Biochemist: The target is a putative snRNP Sm-like protein from the TACK group: MSEPATQQLMDSSFGKTVLLVLKGGKTIRGLLKNYDIYLNVVLENAEEVSQDGKSRDLGTIVVRGDNIVIVSPVAQG

The starting binder is an antibody Fv: VH: EVQLEESGPELVRPGTSVKISCKASGYTFTSYAIGWVKQRPGHGFEWIGDIIPNSGSTTNNEKFRGKAILTADTSSSTAYMQLSSLTSEDSAVYFCARLGRGGSGMAYWGQGTSVTVSS VL: DIVLTQAAFSNPVTLGASASISCRSSKSASPSSAFNSLYWYLQKPGQSPQLLIYQITNRFSGAPDRFSGSGSGTDFTLRISRVEAEDVGVYYCAQKTITSTTFGGGTKLEIK

Structure prediction before any mutation:
């Protein structure tokens, strides 16, 4: 279960692009469309981003909360 | 308190278009998706689609492709649904509802907008 | 394509008795899945729908505790203990996935 501060971060990120770092080091960027109390997330227009800057389109995906190491909001103005 | 106020009843001619508004108050509009649902006697409820106001992203029922267009204006906290090429099959009550996060469902509903397409 | 099947009418009940309303889905749902789950709504005469149960078993805030949801797989039940006159209306199940929302045809609660 997520802590209240984590829920607040996810609430403020709804409908915005987030960057996820997964176990194993994969980086995924996408629009935060939904999430639950276990931090399973639905990302829309998701991309896997390699360290070389190349990206691979993933479409709409579910990422299991237990695979997420970091959730980073994309900087906003 | 969370409120969704829809625009008033519409009496329209076949072949025209109508735009229904859903004004939200009592919460941060950009923090929740808005869904649209059609209700006709004898046909129950049909889901039309959802919109994420902040991004404009939609998830749409394919049955309503070309019929319904969902938009949102975050500056006025208002969601819109435009119905085009109206026929008698479009005569219904249309609801907007706020979608909860995770699996929380549609907890808050507008009062419904009656659309009557008269031949 | 998800299909939710409900009988159009419940068996008539007397005030204070219990009622059960069934919903069958063509696609399974689980209480542990927030992104593929089943809901119960009540529409009282002349009103907008109101959420009673989310994620199969969870009572929405403000729903009376005499309402309970159960089920798994493809068969789901809403139970109403001690039916009151204010419970009259049509009960809809709904299933929401990532890509779709589907409603059942509704079951009208009748009091004899």

Where does it sit?

Structural biologist: Mostly on the target's strands, covering Leu31, Lys33 to Asp36, Asn40 to Val42, Glu44 and Val62, along with Phe14 in a loop and Asp11 in a helix. Structures and binding changes alike are computed by a model, not measured. HC and LC mark the antibody's heavy and light chains, each numbered sequentially.

Biochemist: What does HC Gly102→Met do in CDR-H3?

Structural biologist: It scores far below the start, our baseline. The glycine's backbone hydrogen-bonds to target Asn34 and Tyr35. With methionine, the model cannot place the antibody reliably, perhaps because a side chain crowds that close approach.

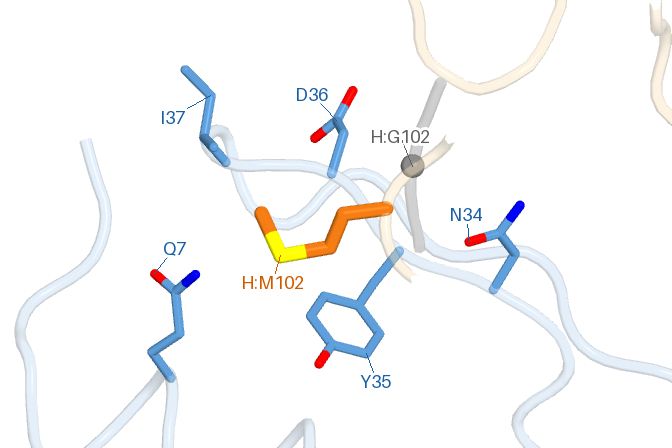
HC Gly102→Met near target Asn34, Tyr35 and Asp36, with the old residue gray, the new orange and the target's residues blue. Throughout, dashed lines are the polar contacts of just the one model drawn; only those that persist from model to model count as bonds in the text.

Biochemist: And the smaller HC Gly102→Val?

Structural biologist: Predicted binding is again greatly reduced, with no dependable pose. Those backbone bonds may need glycine's compactness or flexibility.

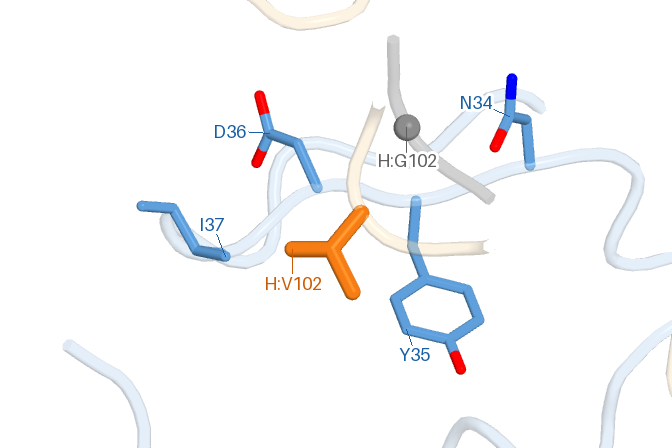
HC Gly102→Val beside target Asn34, Tyr35 and Asp36.

Biochemist: How about HC Thr59→Tyr in CDR-H2 with LC Phe35→Tyr in CDR-L1?

Structural biologist: The calculation strongly disfavors the pair. In the baseline, the threonine hydrogen-bonds to target Lys33, while the phenylalanine rests against Asn34, Tyr35, Asn40, Val41, Val42 and Val62. Burying a hydroxyl among valines could be costly, but the pose is uncertain and either substitution could be responsible.

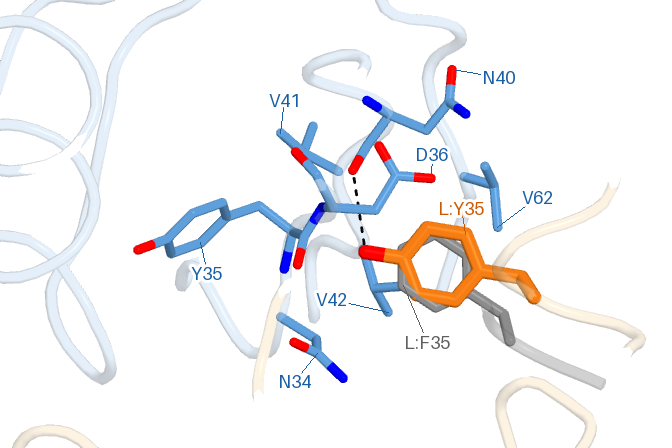
LC Phe35→Tyr among target Asn34, Tyr35, Asn40, Val41, Val42 and Val62.

Biochemist: What of HC Asn54→Lys with HC Ser55→Asn, in CDR-H2?

Structural biologist: The modelled interaction gets much weaker. The original residues lie against target Gly15 and Leu31, respectively. Larger side chains may not fit there, though no trustworthy structure emerges to check.

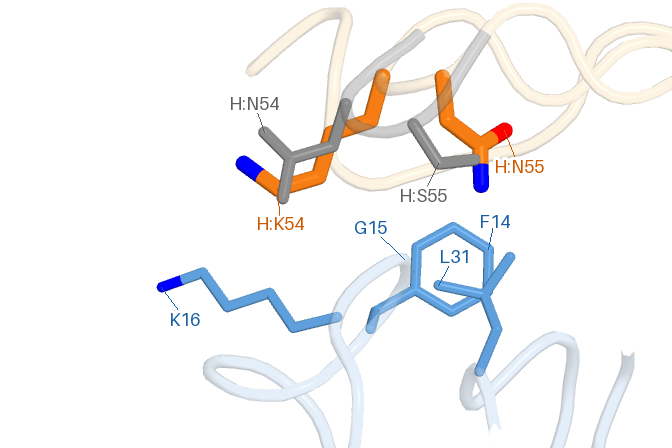
HC Asn54→Lys and HC Ser55→Asn near target Phe14, Gly15, Lys16 and Leu31.

Biochemist: And HC Thr59→Trp alone?

Structural biologist: That scores below the baseline. Tryptophan lies against target Lys33 and Thr60, but the hydrogen bond to Lys33 is gone. The added surface apparently cannot replace a small polar partner for the lysine.

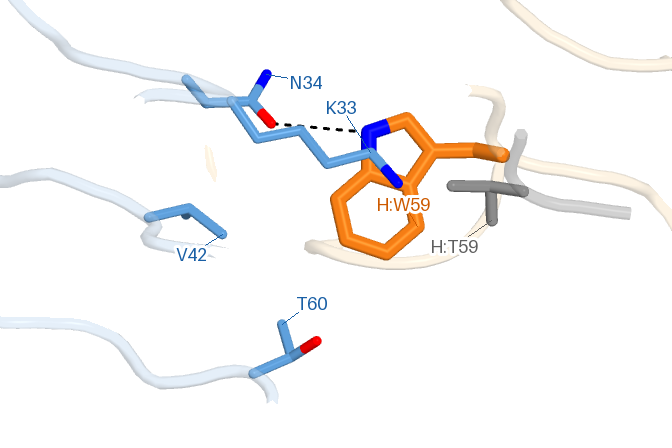
HC Thr59→Trp with target Lys33, Asn34, Val42 and Thr60.

Biochemist: What happens with HC Ser57→His, in the same loop?

Structural biologist: Predicted binding is improved, and this becomes the baseline. Like serine, histidine hydrogen-bonds to target Glu44, but its ring also packs against Glu44 and Leu31. Elsewhere, LC Ile98 gains contact with target Thr60 and Val62. Adding packing while keeping the polar bond plausibly explains the gain.

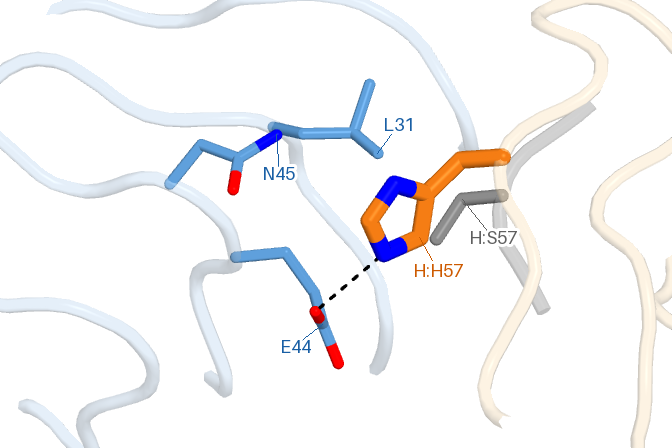
HC Ser57→His beside target Leu31, Glu44 and Asn45.

Biochemist: What about HC Ser31→Asp in CDR-H1?

Structural biologist: It is computed to be unfavorable. Both residues only graze target Phe14, and HC Ile52 even gains contact with Leu31, so the contacts don't explain the drop.

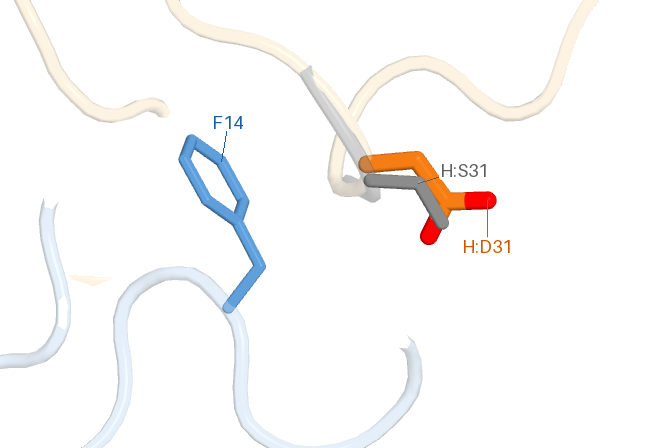
HC Ser31→Asp near target Phe14.

Biochemist: And HC Tyr32→Thr together with HC His57→Arg?

Structural biologist: That variant falls far below the baseline. The tyrosine, in CDR-H1, only brushes target Phe14, whereas the histidine engages Leu31 and Glu44. Arginine could in principle pair with the glutamate, but the model finds no convincing arrangement, and the two effects cannot be separated.

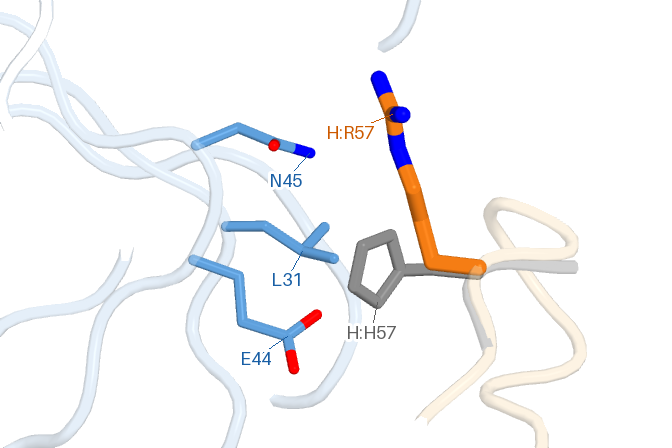
HC His57→Arg with target Leu31, Glu44 and Asn45.

Biochemist: Suppose we combine HC His57→Ser with LC Pro31→Gly in CDR-L1?

Structural biologist: The modelled interaction gets weaker. Serine hydrogen-bonds to target Lys33 and Glu44 but lacks the ring's packing. Some contacts form elsewhere, while HC Asn54 loses its hydrogen bond to the target's Phe14 backbone and LC Ile98 leaves Thr60. Neither residue at LC 31 steadily touches the target, though glycine might loosen the loop.

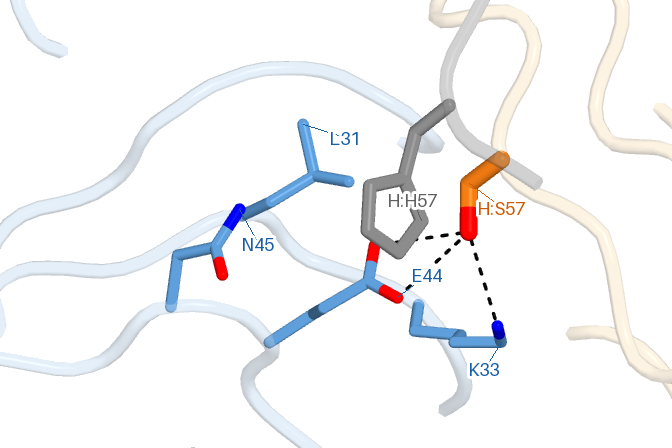
HC His57→Ser near target Leu31, Lys33, Glu44 and Asn45.

Biochemist: How does HC Ile52→Arg fare in CDR-H2?

Structural biologist: It is strongly disfavored by the calculation. Isoleucine nestles against target Phe14, Gly15 and Lys33. The arginine variant has no reliable pose; a long, positive side chain probably suits neither that packing nor the neighboring lysine.

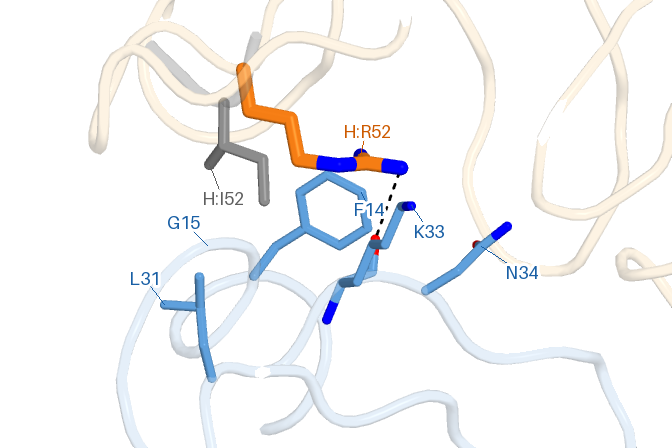
HC Ile52→Arg among target Phe14, Gly15, Leu31, Lys33 and Asn34.

Biochemist: And HC Ala33→Ser in CDR-H1 with HC His57→Ser?

Structural biologist: Predicted binding is essentially unchanged, so the baseline stays. HC 33 skims target Phe14 either way. HC Ser57 keeps the Glu44 hydrogen bond without the ring's packing, while HC Ser55 picks up Leu31. HC Ser33 may offset the histidine's loss, although its own contacts don't show how.

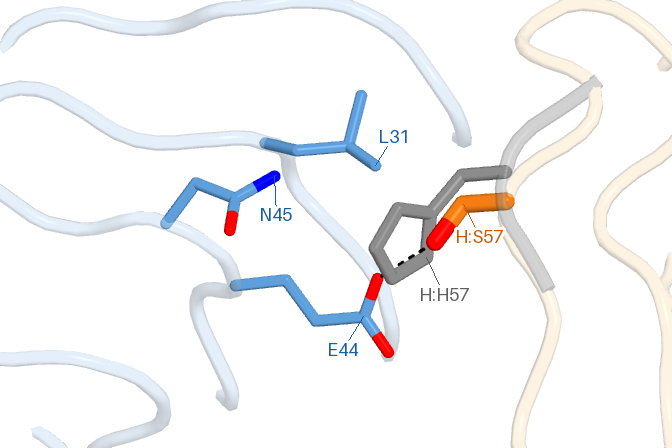
HC His57→Ser alongside target Leu31, Glu44 and Asn45.

Biochemist: What does LC Ile98→Asn do in CDR-L3?

Structural biologist: It reduces predicted binding. Isoleucine covers target Val42, Thr60 and Val62. Asparagine keeps only Val42 of these, adding a backbone hydrogen bond with Lys33. This largely nonpolar patch seems to prefer a hydrophobic partner.

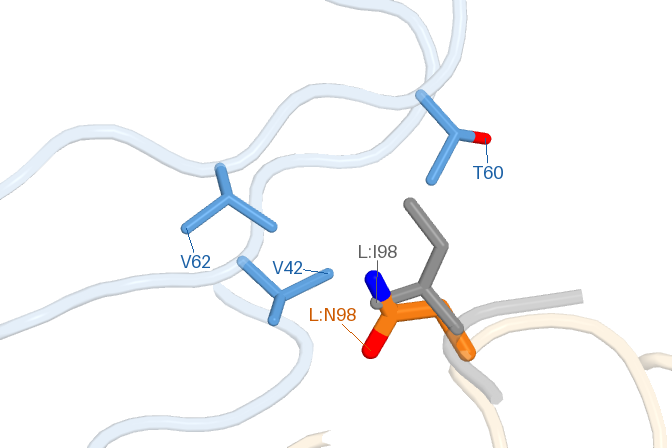
LC Ile98→Asn against target Val42, Thr60 and Val62.

Biochemist: What about HC Asp50→Tyr with HC Ile52→Val, both in CDR-H2?

Structural biologist: Together they are computed to be highly unfavorable, and the pose becomes uncertain. Tyrosine cannot make the aspartate's salt bridge with target Lys33, and valine offers less surface to Phe14, Gly15 and Lys33. Either loss could matter.

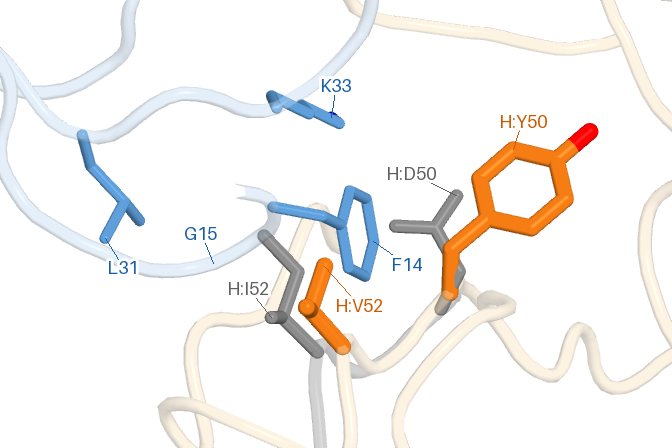
HC Asp50→Tyr and HC Ile52→Val, laid onto the baseline's pose, with target Phe14, Gly15, Leu31 and Lys33.

Biochemist: And HC Ala33→Ser with HC Gly103→Asn in CDR-H3?

Structural biologist: This scores above the baseline and replaces it. The serine lightly touches target Lys33 as well as Phe14, while HC 103 makes no lasting contact before or after. HC Ile52 and Ser55 gain packing on target Leu31, LC Ala34 reaches Asn40, and LC Phe35 loses Asp36. The benefit may come indirectly from how the loops settle, and neither substitution can be credited alone.

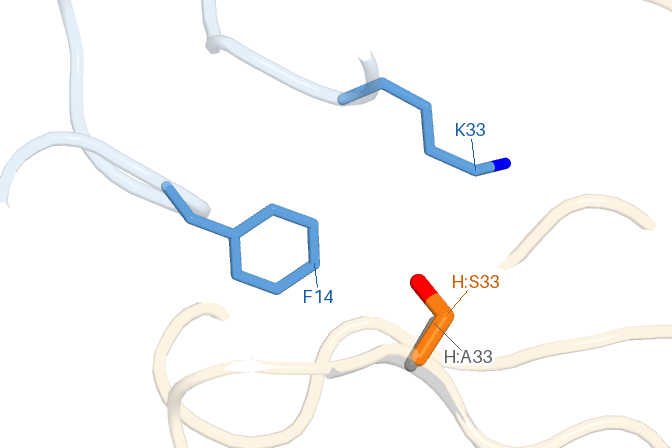
HC Ala33→Ser near target Phe14 and Lys33.

Biochemist: What about HC Gly100→Thr, also in CDR-H3?

Structural biologist: The modelled interaction gets far weaker, with no well-defined pose. The glycine makes only glancing contact with target Asn34, so a branched residue may instead disturb the loop's shape.

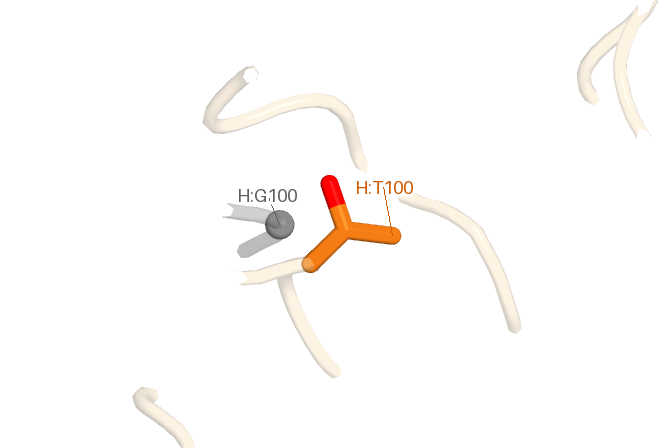
HC Gly100→Thr, with no target residue close enough to be drawn.

Biochemist: Which design comes out best overall?

Structural biologist: The one carrying HC Ala33→Ser, Ser57→His and Gly103→Asn. It scores far above the start, with moderate confidence in its predicted interface: VH: EVQLEESGPELVRPGTSVKISCKASGYTFTSYSIGWVKQRPGHGFEWIGDIIPNSGHTTNNEKFRGKAILTADTSSSTAYMQLSSLTSEDSAVYFCARLGRGNSGMAYWGQGTSVTVSS VL: DIVLTQAAFSNPVTLGASASISCRSSKSASPSSAFNSLYWYLQKPGQSPQLLIYQITNRFSGAPDRFSGSGSGTDFTLRISRVEAEDVGVYYCAQKTITSTTFGGGTKLEIK

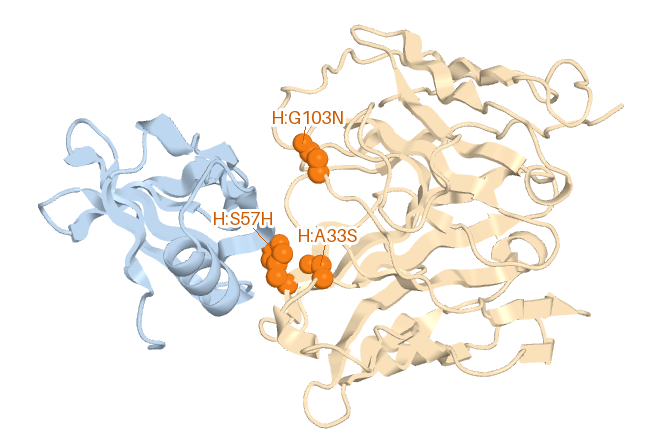
The final complex, with the target pale blue, the binder pale orange and the side chains that differ from the start as orange spheres.

Biochemist: So what does this target want from a binder?

Structural biologist: The predictions favor hydrophobic side chains at HC Ile52, against target Phe14 and Leu31, and at LC Phe35 and Ile98, over Val42 and Val62. Around these, they favor matched polar partners: HC Asp50 and Thr59 for target Lys33, and HC His57 for Glu44, with its ring on Leu31. HC Arg101, never varied, supplies a salt bridge to target Asp11, and HC Gly102 brings its backbone to Asn34 and Tyr35.

They argue against replacing the glycines at HC 100 and 102, or putting arginine at HC 52, aspartate at HC 31, an aromatic ring at HC 59 or asparagine at LC 98. Where side chains change at the interface, the calculation seems to prefer added packing that preserves the existing hydrogen bonds.